The target is a ribosomal protein S5 domain 2-type protein from Gigasporaceae.

Target sequence: MASRKRPPSKIRTISIEPNYVNRDGSALFKFGDSAVVCSVNGPTEVKLRDEKVDKATIDVIFKPLVGLPGTKDKTHEYIIRSTVESVIKSNLYPRTLIQIVCQVMMDDGNILATAINATTYALMNAGVEMKDIAVAVACIVNKDGNILIDPELREIEKAQSYHTFAFSKTSFGLLFCESTGLFTEEQYFECYAICKIAAQEIIDKIRMKIQLDLT

Starting binder sequence: MEKVDLEKELEKLKELLKGHEIALEPPKEKPASDDLTPIKFRIIGDNITEEQYRRFASLVNDISRRYNRSQ

Here is the predicted structure of the unmutated complex.
């Protein structure tokens, strides 16, 4: 099998299409062929049992490419909700519901990060007030011990370990990380460092796209 | 060698990162090398600093090594 043509620290081409579906906000976000559509409805009416007096209720549905959501997809829902709850100004929307739906359109690896980034853009596209911007990216440690950022599915399938990180824009503080597989302590720190650098590039692409869409 | 209690170690990590959600999962298979970290983990929170991350990562690696040796 051919080795990666991309440099190890190079993310795939980012593509963002706002207003992708007819909702209060939406976006298609792509890392190369990995694509997630996120739609946002709200703030809107919330059921009394789910109502929060002092903030919005945030609901996330994560839909896989095919079939019904399984345990993995429910974990993705939880991660996405928890990550964006930390950056939404939810106190501005008491007693309301913000509904987020992520639909995988194509999975070529790094799909949770793709979904987080799609959600970030869709929330801004919906006009939801944000106290910060969350971006995410994954990397792997391959069997040769090399760190490859934004891995394709074929690279993930052969990987020694797989790591996903989410960062805030303002402080580049870590909002979320998940690590699985086999890795050394040095590899783990290197993964964090390379993903933090890539997060800055992703933020820059999002900022540029927002600016273009306003013109 | 004393058996490592992941739940007890998780409580120690929760004190380090108050206000953050932490999950540790035992490995599915024993690693070939003691320097490999096989324990799956997840942190969710707000603005974990680089210093907090480094301290957390170092502790997780230590816990993983002790856990693997005790199994």
């Amino acid at each position: 099998m051919a080795s990666r043509k991309r440099p190890p620290s190079k993310i795939r081409t980012i593509s963002i299409e706002p207003n992708y579906v007819n909702r209060d906000g939406s976006a298609l976000f792509k890392f190369g062929d990995s694509a997630v559509v996120c739609s946002v409805n709200g703030p809107t009416e919330v059921k009394l049992r789910d109502e929060k007096v002092d903030k919005a209720t945030i609901d996330v549905i994560f839909k896989p490419l095919v079939g019904l959501p399984g345990t993995k997809d429910k974990t993705h829902e939880y991660i996405i909700r928890s990550t964006v709850e930390s950056v939404i100004k939810s106190n501005l929307y008491p007693r309301t519901l913000i509904q987020i739906v992520c639909q995988v359109m194509m999975d070529d690896g790094n799909i949770l990060a793709t979904a987080i980034n799609a959600t970030t853009y869709a929330l801004m596209n919906a006009g939801v007030e944000m106290k910060d911007i969350a971006v995410a990216v994954a990397c792997i440690v391959n069997k040769d011990g090399n760190i490859l950022i934004d891995p394709e599915l074929r690279e993930i399938e052969k990987a020694q370990s797989y790591h996903t990180f989410a960062f805030s824009k303002t402080s580049f503080g870590l909002l979320f990380c998940e690590s699985t597989g086999l890795f050394t302590e040095e590899q783990y720190f290197e993964c964090y460092a390379i993903c933090k650098i890539a997060a800055q590039e992703i933020i820059d692409k999002i900022r540029m796209k927002i600016q273009l869409d306003l013109t | 060698m004393e058996k490592v209690d992941l739940e007890k170690e998780l409580e120690k990590l929760k004190e380090l990162l108050k206000g953050h959600e932490i999950a540790l999962e035992p490995p599915k298979e024993k690693p070939a090398s003691d320097d490999l970290t096989p324990i799956k983990f997840r942190i969710i929170g707000d603005n974990i600093t680089e210093e907090q991350y480094r301290r957390f990562a170092s502790l997780v690696n230590d816990i993983s090594r002790r856990y693997n040796r005790s199994q």

All structures were predicted, and every binding outcome was computed from them rather than measured.

## Design 1: Position 53

The first substitution changed tyrosine 53 to leucine in the binder's second helix. The tyrosine had packed against target residues Phe165, Leu174, Tyr188 and Tyr192.

The design ranked higher and became the incumbent. Leu53 gave up the target's Phe165, kept the other partners and reached Phe189, while binder Ala57 lost contact with Tyr188. A compact aliphatic side chain probably fitted this hydrophobic patch more comfortably than a bulky ring.

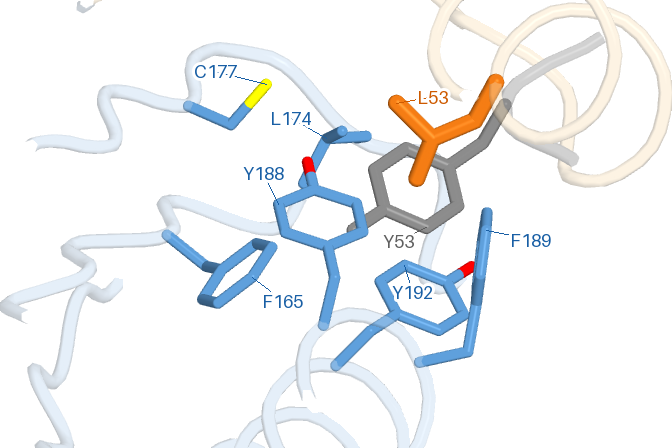
Tyrosine 53 to leucine, with the old side chain in gray, the new one in orange, and target residues including Leu174, Tyr188, Phe189 and Tyr192 in blue. Dashes in these pictures mark polar contacts in a single prediction; the text counts only contacts that most of the models share.

## Design 2: Position 53

Next came leucine 53 to aspartate, replacing the side chain that lay against the target's Leu174, Tyr188, Phe189 and Tyr192.

This was predicted to be strongly deleterious, and the binder could no longer be placed reliably. Aspartate resembles leucine in shape but is charged, and shedding its water to enter a nonpolar site was probably too costly.

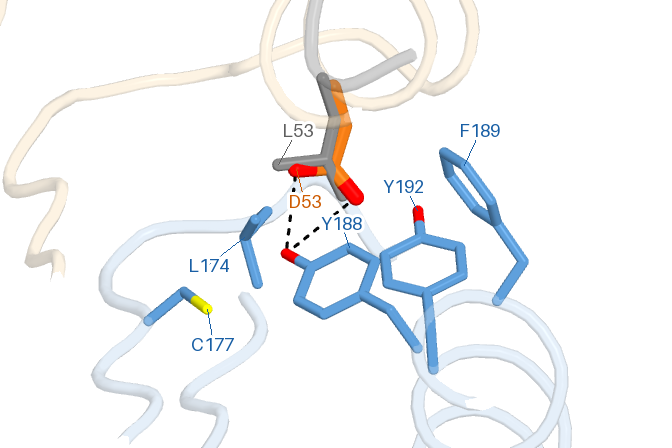
Leucine 53 to aspartate, beside target Leu174, Tyr188, Phe189 and Tyr192.

## Design 3: Position 44

In the binder's second strand, isoleucine 44 was changed to proline. The isoleucine had rested on target Tyr78, Ser82 and Phe176.

The design ranked far lower, with no trustworthy binding arrangement. The flanking binder residues, Ile43 and Gly45, had formed backbone hydrogen bonds with target Cys177 and Leu175. Proline lacks an amide hydrogen and restricts the backbone, so it likely distorted this strand pairing.

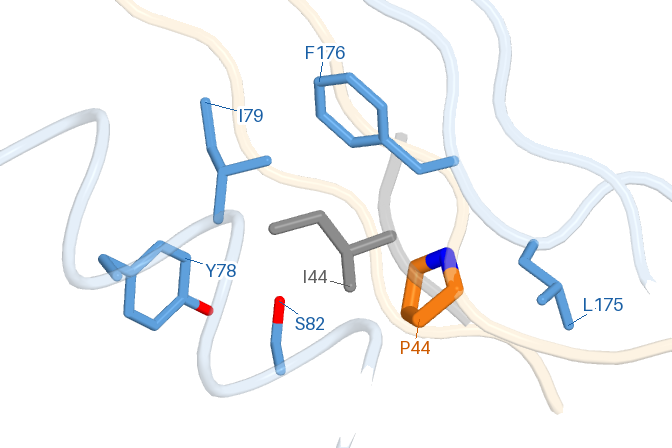
Isoleucine 44 to proline, near target Tyr78, Ser82 and Phe176.

## Design 4: Positions 21, 31 and 54

This design combined glutamate 21 to proline, proline 31 to leucine and arginine 54 to glutamate. Glu21, in the binder's first strand, had packed against and hydrogen-bonded to target Tyr78. Pro31, in a loop, had grazed target Leu182, and Arg54, in the second helix, had leaned on target Phe189.

Predicted binding fell sharply, leaving no dependable model of the complex. Another proline in a strand was a plausible cause, as was the charge reversal near the target's Glu185, but neither was tested alone.

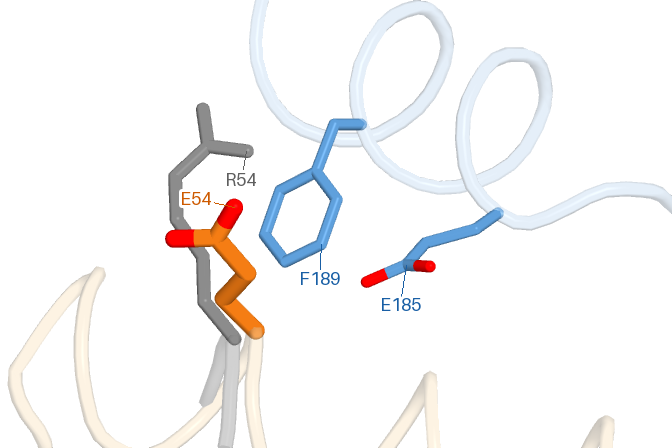
Arginine 54 to glutamate, with target Glu185 and Phe189.

## Design 5: Positions 36, 38 and 61

Two loop substitutions, leucine 36 to glutamate and proline 38 to glycine, accompanied asparagine 61 to glutamine in the second helix. Leu36 had packed on target Leu182 and Phe183. Pro38 had only brushed the target's Gly181 and Leu182, and Asn61 its Glu185.

The combination was expected to enhance affinity greatly and became the incumbent, retaining Leu53. Each new residue kept much the same contacts as its predecessor, but binder Pro31 now packed against target Leu182. The loop may have settled more favorably, although the contacts did not single out any substitution as the cause.

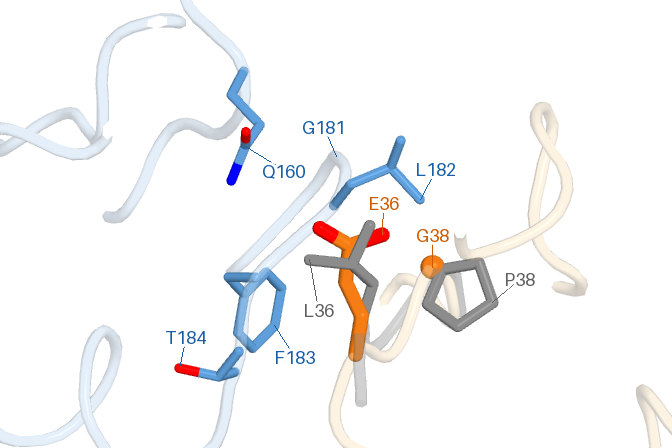
Leucine 36 to glutamate and proline 38 to glycine, near target Gly181, Leu182 and Phe183.

## Design 6: Positions 30, 52 and 53

The substitutions were lysine 30 to glutamate, glutamine 52 to glutamate and leucine 53 to phenylalanine. The binder's loop residue Lys30 had scarcely reached target Leu182, its helical Gln52 had no consistent partner, and Leu53 filled the hydrophobic patch.

The design ranked worse. Both glutamates stayed peripheral, while Phe53 added contacts with target Phe165 and Cys177. Elsewhere, binder Glu36 lost its packing on Leu182, and binder Ile43 its packing on Cys177. The ring may have crowded the site, though the added charges could also have mattered.

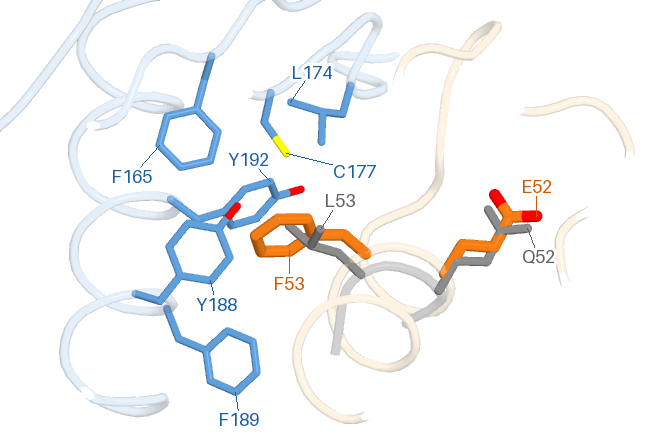
Leucine 53 to phenylalanine and glutamine 52 to glutamate, with target Phe165, Leu174, Cys177 and Tyr188.

## Design 7: Position 53

Leucine 53 to phenylalanine was then made alone, at the site lined by target Leu174, Tyr188, Phe189 and Tyr192.

It was predicted to diminish binding. Phe53 reached target Phe165, and binder Glu50 gained a salt bridge to target Lys196. However, binder Asn47 lost a backbone hydrogen bond to Leu174, and Glu36 again left Leu182. The ring was thus enough to lower the ranking, perhaps by displacing neighboring parts of the interface.

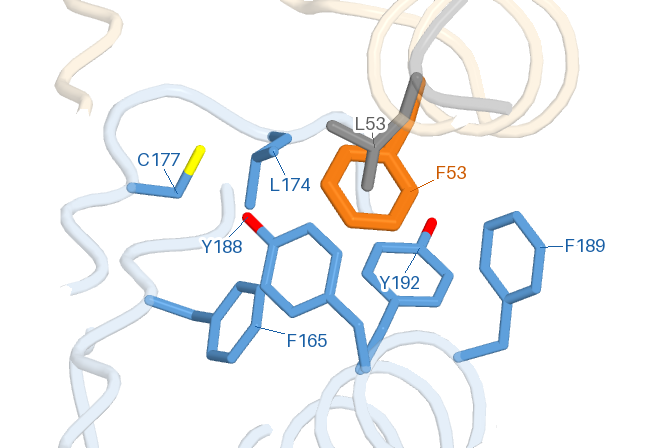
Leucine 53 to phenylalanine, among target Phe165, Leu174, Tyr188, Phe189 and Tyr192.

## Design 8: Positions 36, 43 and 44

Here the changes were glutamate 36 to proline, isoleucine 43 to methionine and isoleucine 44 to leucine. Glu36 had lain on target Leu182 and Phe183. In the binder's second strand, Ile43 had packed and paired with target Cys177, while Ile44 touched target Tyr78 and Ser82.

The set was predicted to be neutral, so the incumbent stayed. Met43 and Leu44 preserved the strand's contacts, with Leu44 adding target Phe176. The binder shifted, however, and Pro36 moved to target residues Ala159 through Tyr162. The binder's loop released Leu182 and its backbone bond to Phe183, while its Asp34 formed a salt bridge with target Lys72 but approached the like-charged Asp107. Gains and losses apparently balanced.

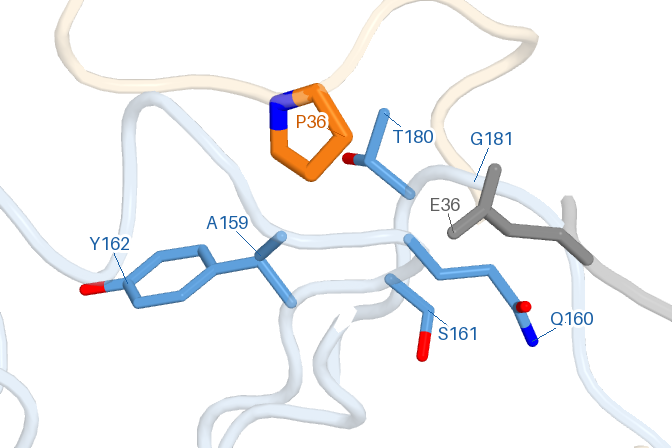
Glutamate 36 to proline, with the old binder overlaid on the new pose near target Ala159, Gln160, Ser161 and Tyr162.

## Design 9: Position 42

Arginine 42 to proline altered the binder's second strand. The arginine had packed against target Ile79, Phe176 and Glu178, forming a salt bridge with the last.

The design ranked far below the incumbent and yielded no credible complex. Proline removed both the charge and the long side chain, and probably disturbed the strand pairing on either side.

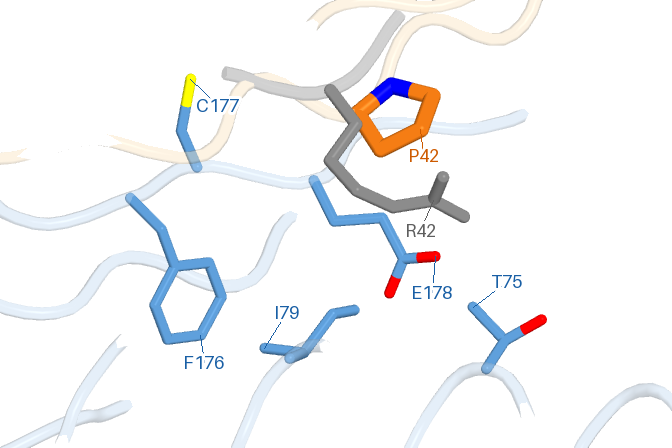
Arginine 42 to proline, facing target Ile79, Phe176 and Glu178.

## Design 10: Positions 23, 30 and 53

Alanine 23 to glutamate joined lysine 30 to glutamate and leucine 53 to phenylalanine. Ala23, in the binder's first strand, had no regular target partner, Lys30 skimmed target Leu182, and Leu53 occupied the hydrophobic patch.

Together they were expected to reduce affinity markedly. Neither glutamate gained a contact, and Phe53 again reached target Phe165. The ring probably contributed, but the contacts did not explain why the decline exceeded that in Design 7.

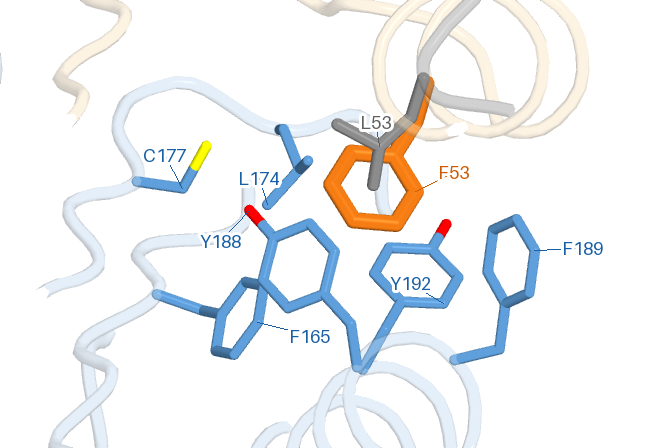
Leucine 53 to phenylalanine, surrounded by target Phe165, Leu174, Tyr188, Phe189 and Tyr192.

## Design 11: Positions 36, 42 and 43

This design carried glutamate 36 to histidine, arginine 42 to glycine and isoleucine 43 to methionine. On the target, Glu36 had touched Leu182 and Phe183, Arg42 had engaged Ile79, Phe176 and Glu178, and Ile43 had paired with Cys177.

It ranked much worse, and the binder changed position. Met43 held on to Cys177, but His36 found no lasting partner and Gly42 lost the salt bridge and nearly all packing. The loop also released target Leu182 and its backbone bond to Phe183. Losing the arginine was a likely factor, though it was not isolated.

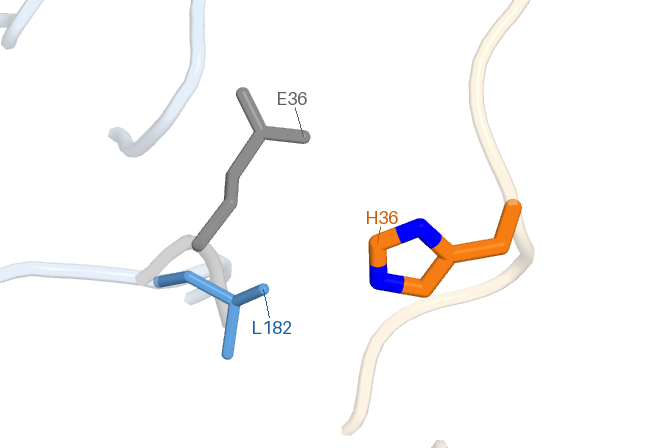
Glutamate 36 to histidine, with the old binder superimposed on the new pose near target Leu182.

## Design 12: Position 29

Glutamate 29 to proline changed a binder loop residue that had packed against target Leu182.

The substitution was predicted to diminish binding severely. Pro29 made no persistent contact, binder Pro31 left Leu182, and binder Glu36 and Thr37 lost their packing and backbone bond, respectively, with target Phe183. Binder Gln61 gained contacts with Phe183, evidently without compensating. Proline probably reshaped the loop, spreading the effect well beyond one residue.

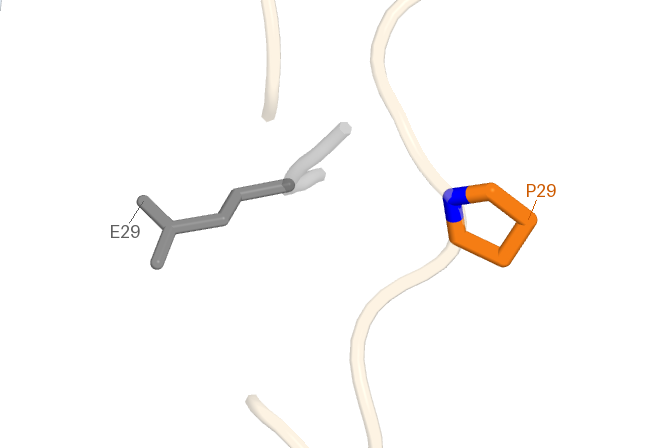
Glutamate 29 to proline, with the old binder overlaid on the new pose and no target residue near enough to draw.

## Design 13: Position 23

Alanine 23 to glutamate was made by itself, at a first-strand position with no consistent target contact.

The ranking was essentially unchanged, and the incumbent was retained. Glu23 also stayed clear of the target, so this substitution alone could not account for the decline in Design 10.

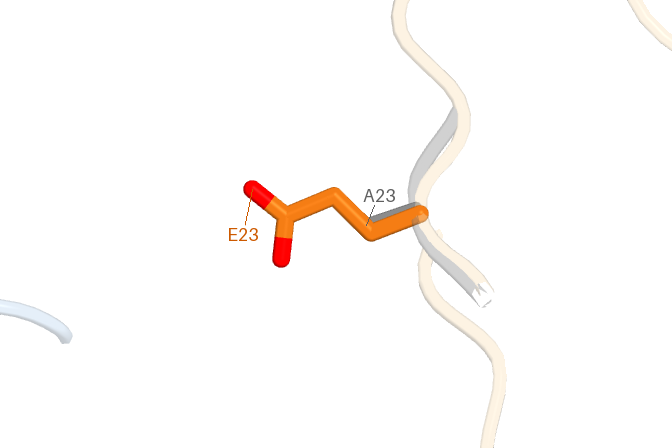
Alanine 23 to glutamate, with no target residue close enough to show.

## Design 14: Position 53

Leucine 53 to tyrosine restored the starting residue, replacing the leucine packed against target Leu174, Tyr188, Phe189 and Tyr192.

The reversion ranked lower. Tyr53 kept those partners, added target Phe165 and Cys177, and hydrogen-bonded to Tyr188, while binder Glu36 lost Leu182. As with phenylalanine, broader contact did not improve the prediction, suggesting that fit mattered more than reach.

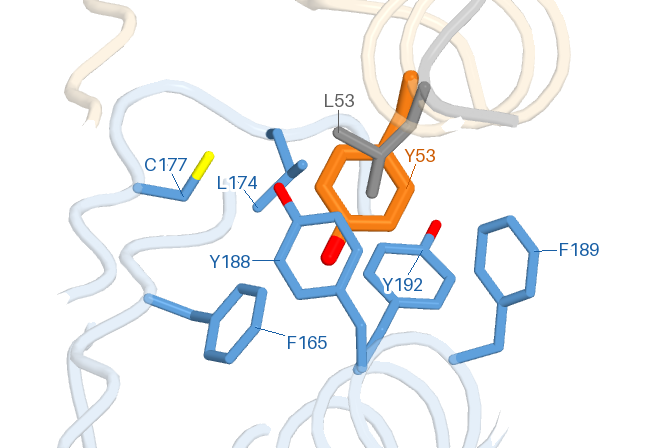
Leucine 53 to tyrosine, with target Phe165, Leu174, Cys177, Tyr188, Phe189 and Tyr192.

## Design 15: Position 57

Alanine 57 to isoleucine enlarged a residue in the binder's second helix that touched target Glu185 and Phe189.

The substitution was predicted to be neutral and was not kept. Ile57 retained both contacts and added target Tyr188, so the site apparently had room for more bulk without rewarding it.

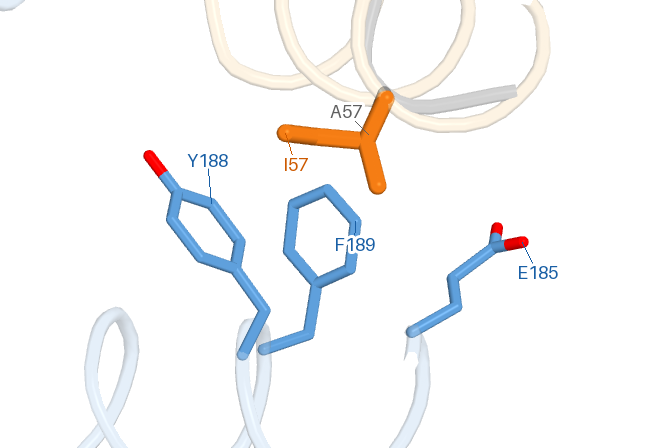
Alanine 57 to isoleucine, next to target Glu185, Tyr188 and Phe189.

## What the predictions favored

Design 5 was the best overall, ranking far above the start with a confidently predicted interface. It carried tyrosine 53 to leucine, leucine 36 to glutamate, proline 38 to glycine and asparagine 61 to glutamine.

Final binder sequence: MEKVDLEKELEKLKELLKGHEIALEPPKEKPASDDETGIKFRIIGDNITEEQLRRFASLVQDISRRYNRSQ

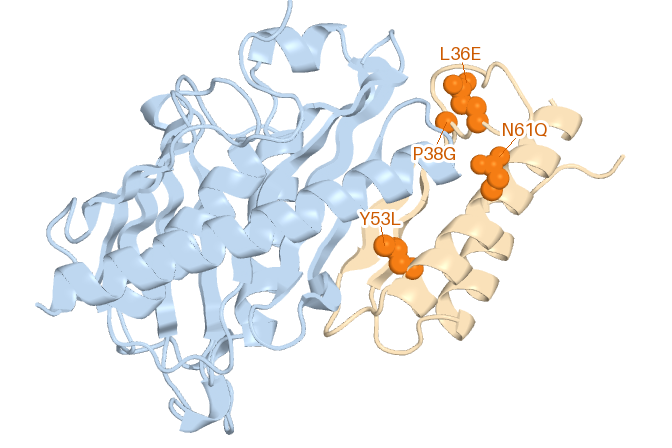
The final complex, with the target in pale blue, the binder in pale orange and the substituted side chains as orange spheres.

The predictions favored a binder whose residues 41 to 48 ran alongside the target's strand from Leu174 to Ser179, joined by backbone hydrogen bonds. Here the preferred design placed hydrophobic side chains at 41, 43, 44 and 48, with Arg42 meeting target Glu178. Proline at 42 or 44 was strongly disfavored.

At binder position 53, the target's patch of Leu174, Tyr188, Phe189 and Tyr192 favored a medium-sized aliphatic residue. Leucine outranked both aromatics tried, and aspartate fared far worse. Position 57 accepted alanine or isoleucine.

Finally, the best model draped the binder's loop over target Leu182 and Phe183 through Glu29, Pro31, Glu36 and Thr37, with glycine at 38. The predictions favored keeping this arrangement, avoiding proline at 29, and not enlarging side chains merely to add contacts.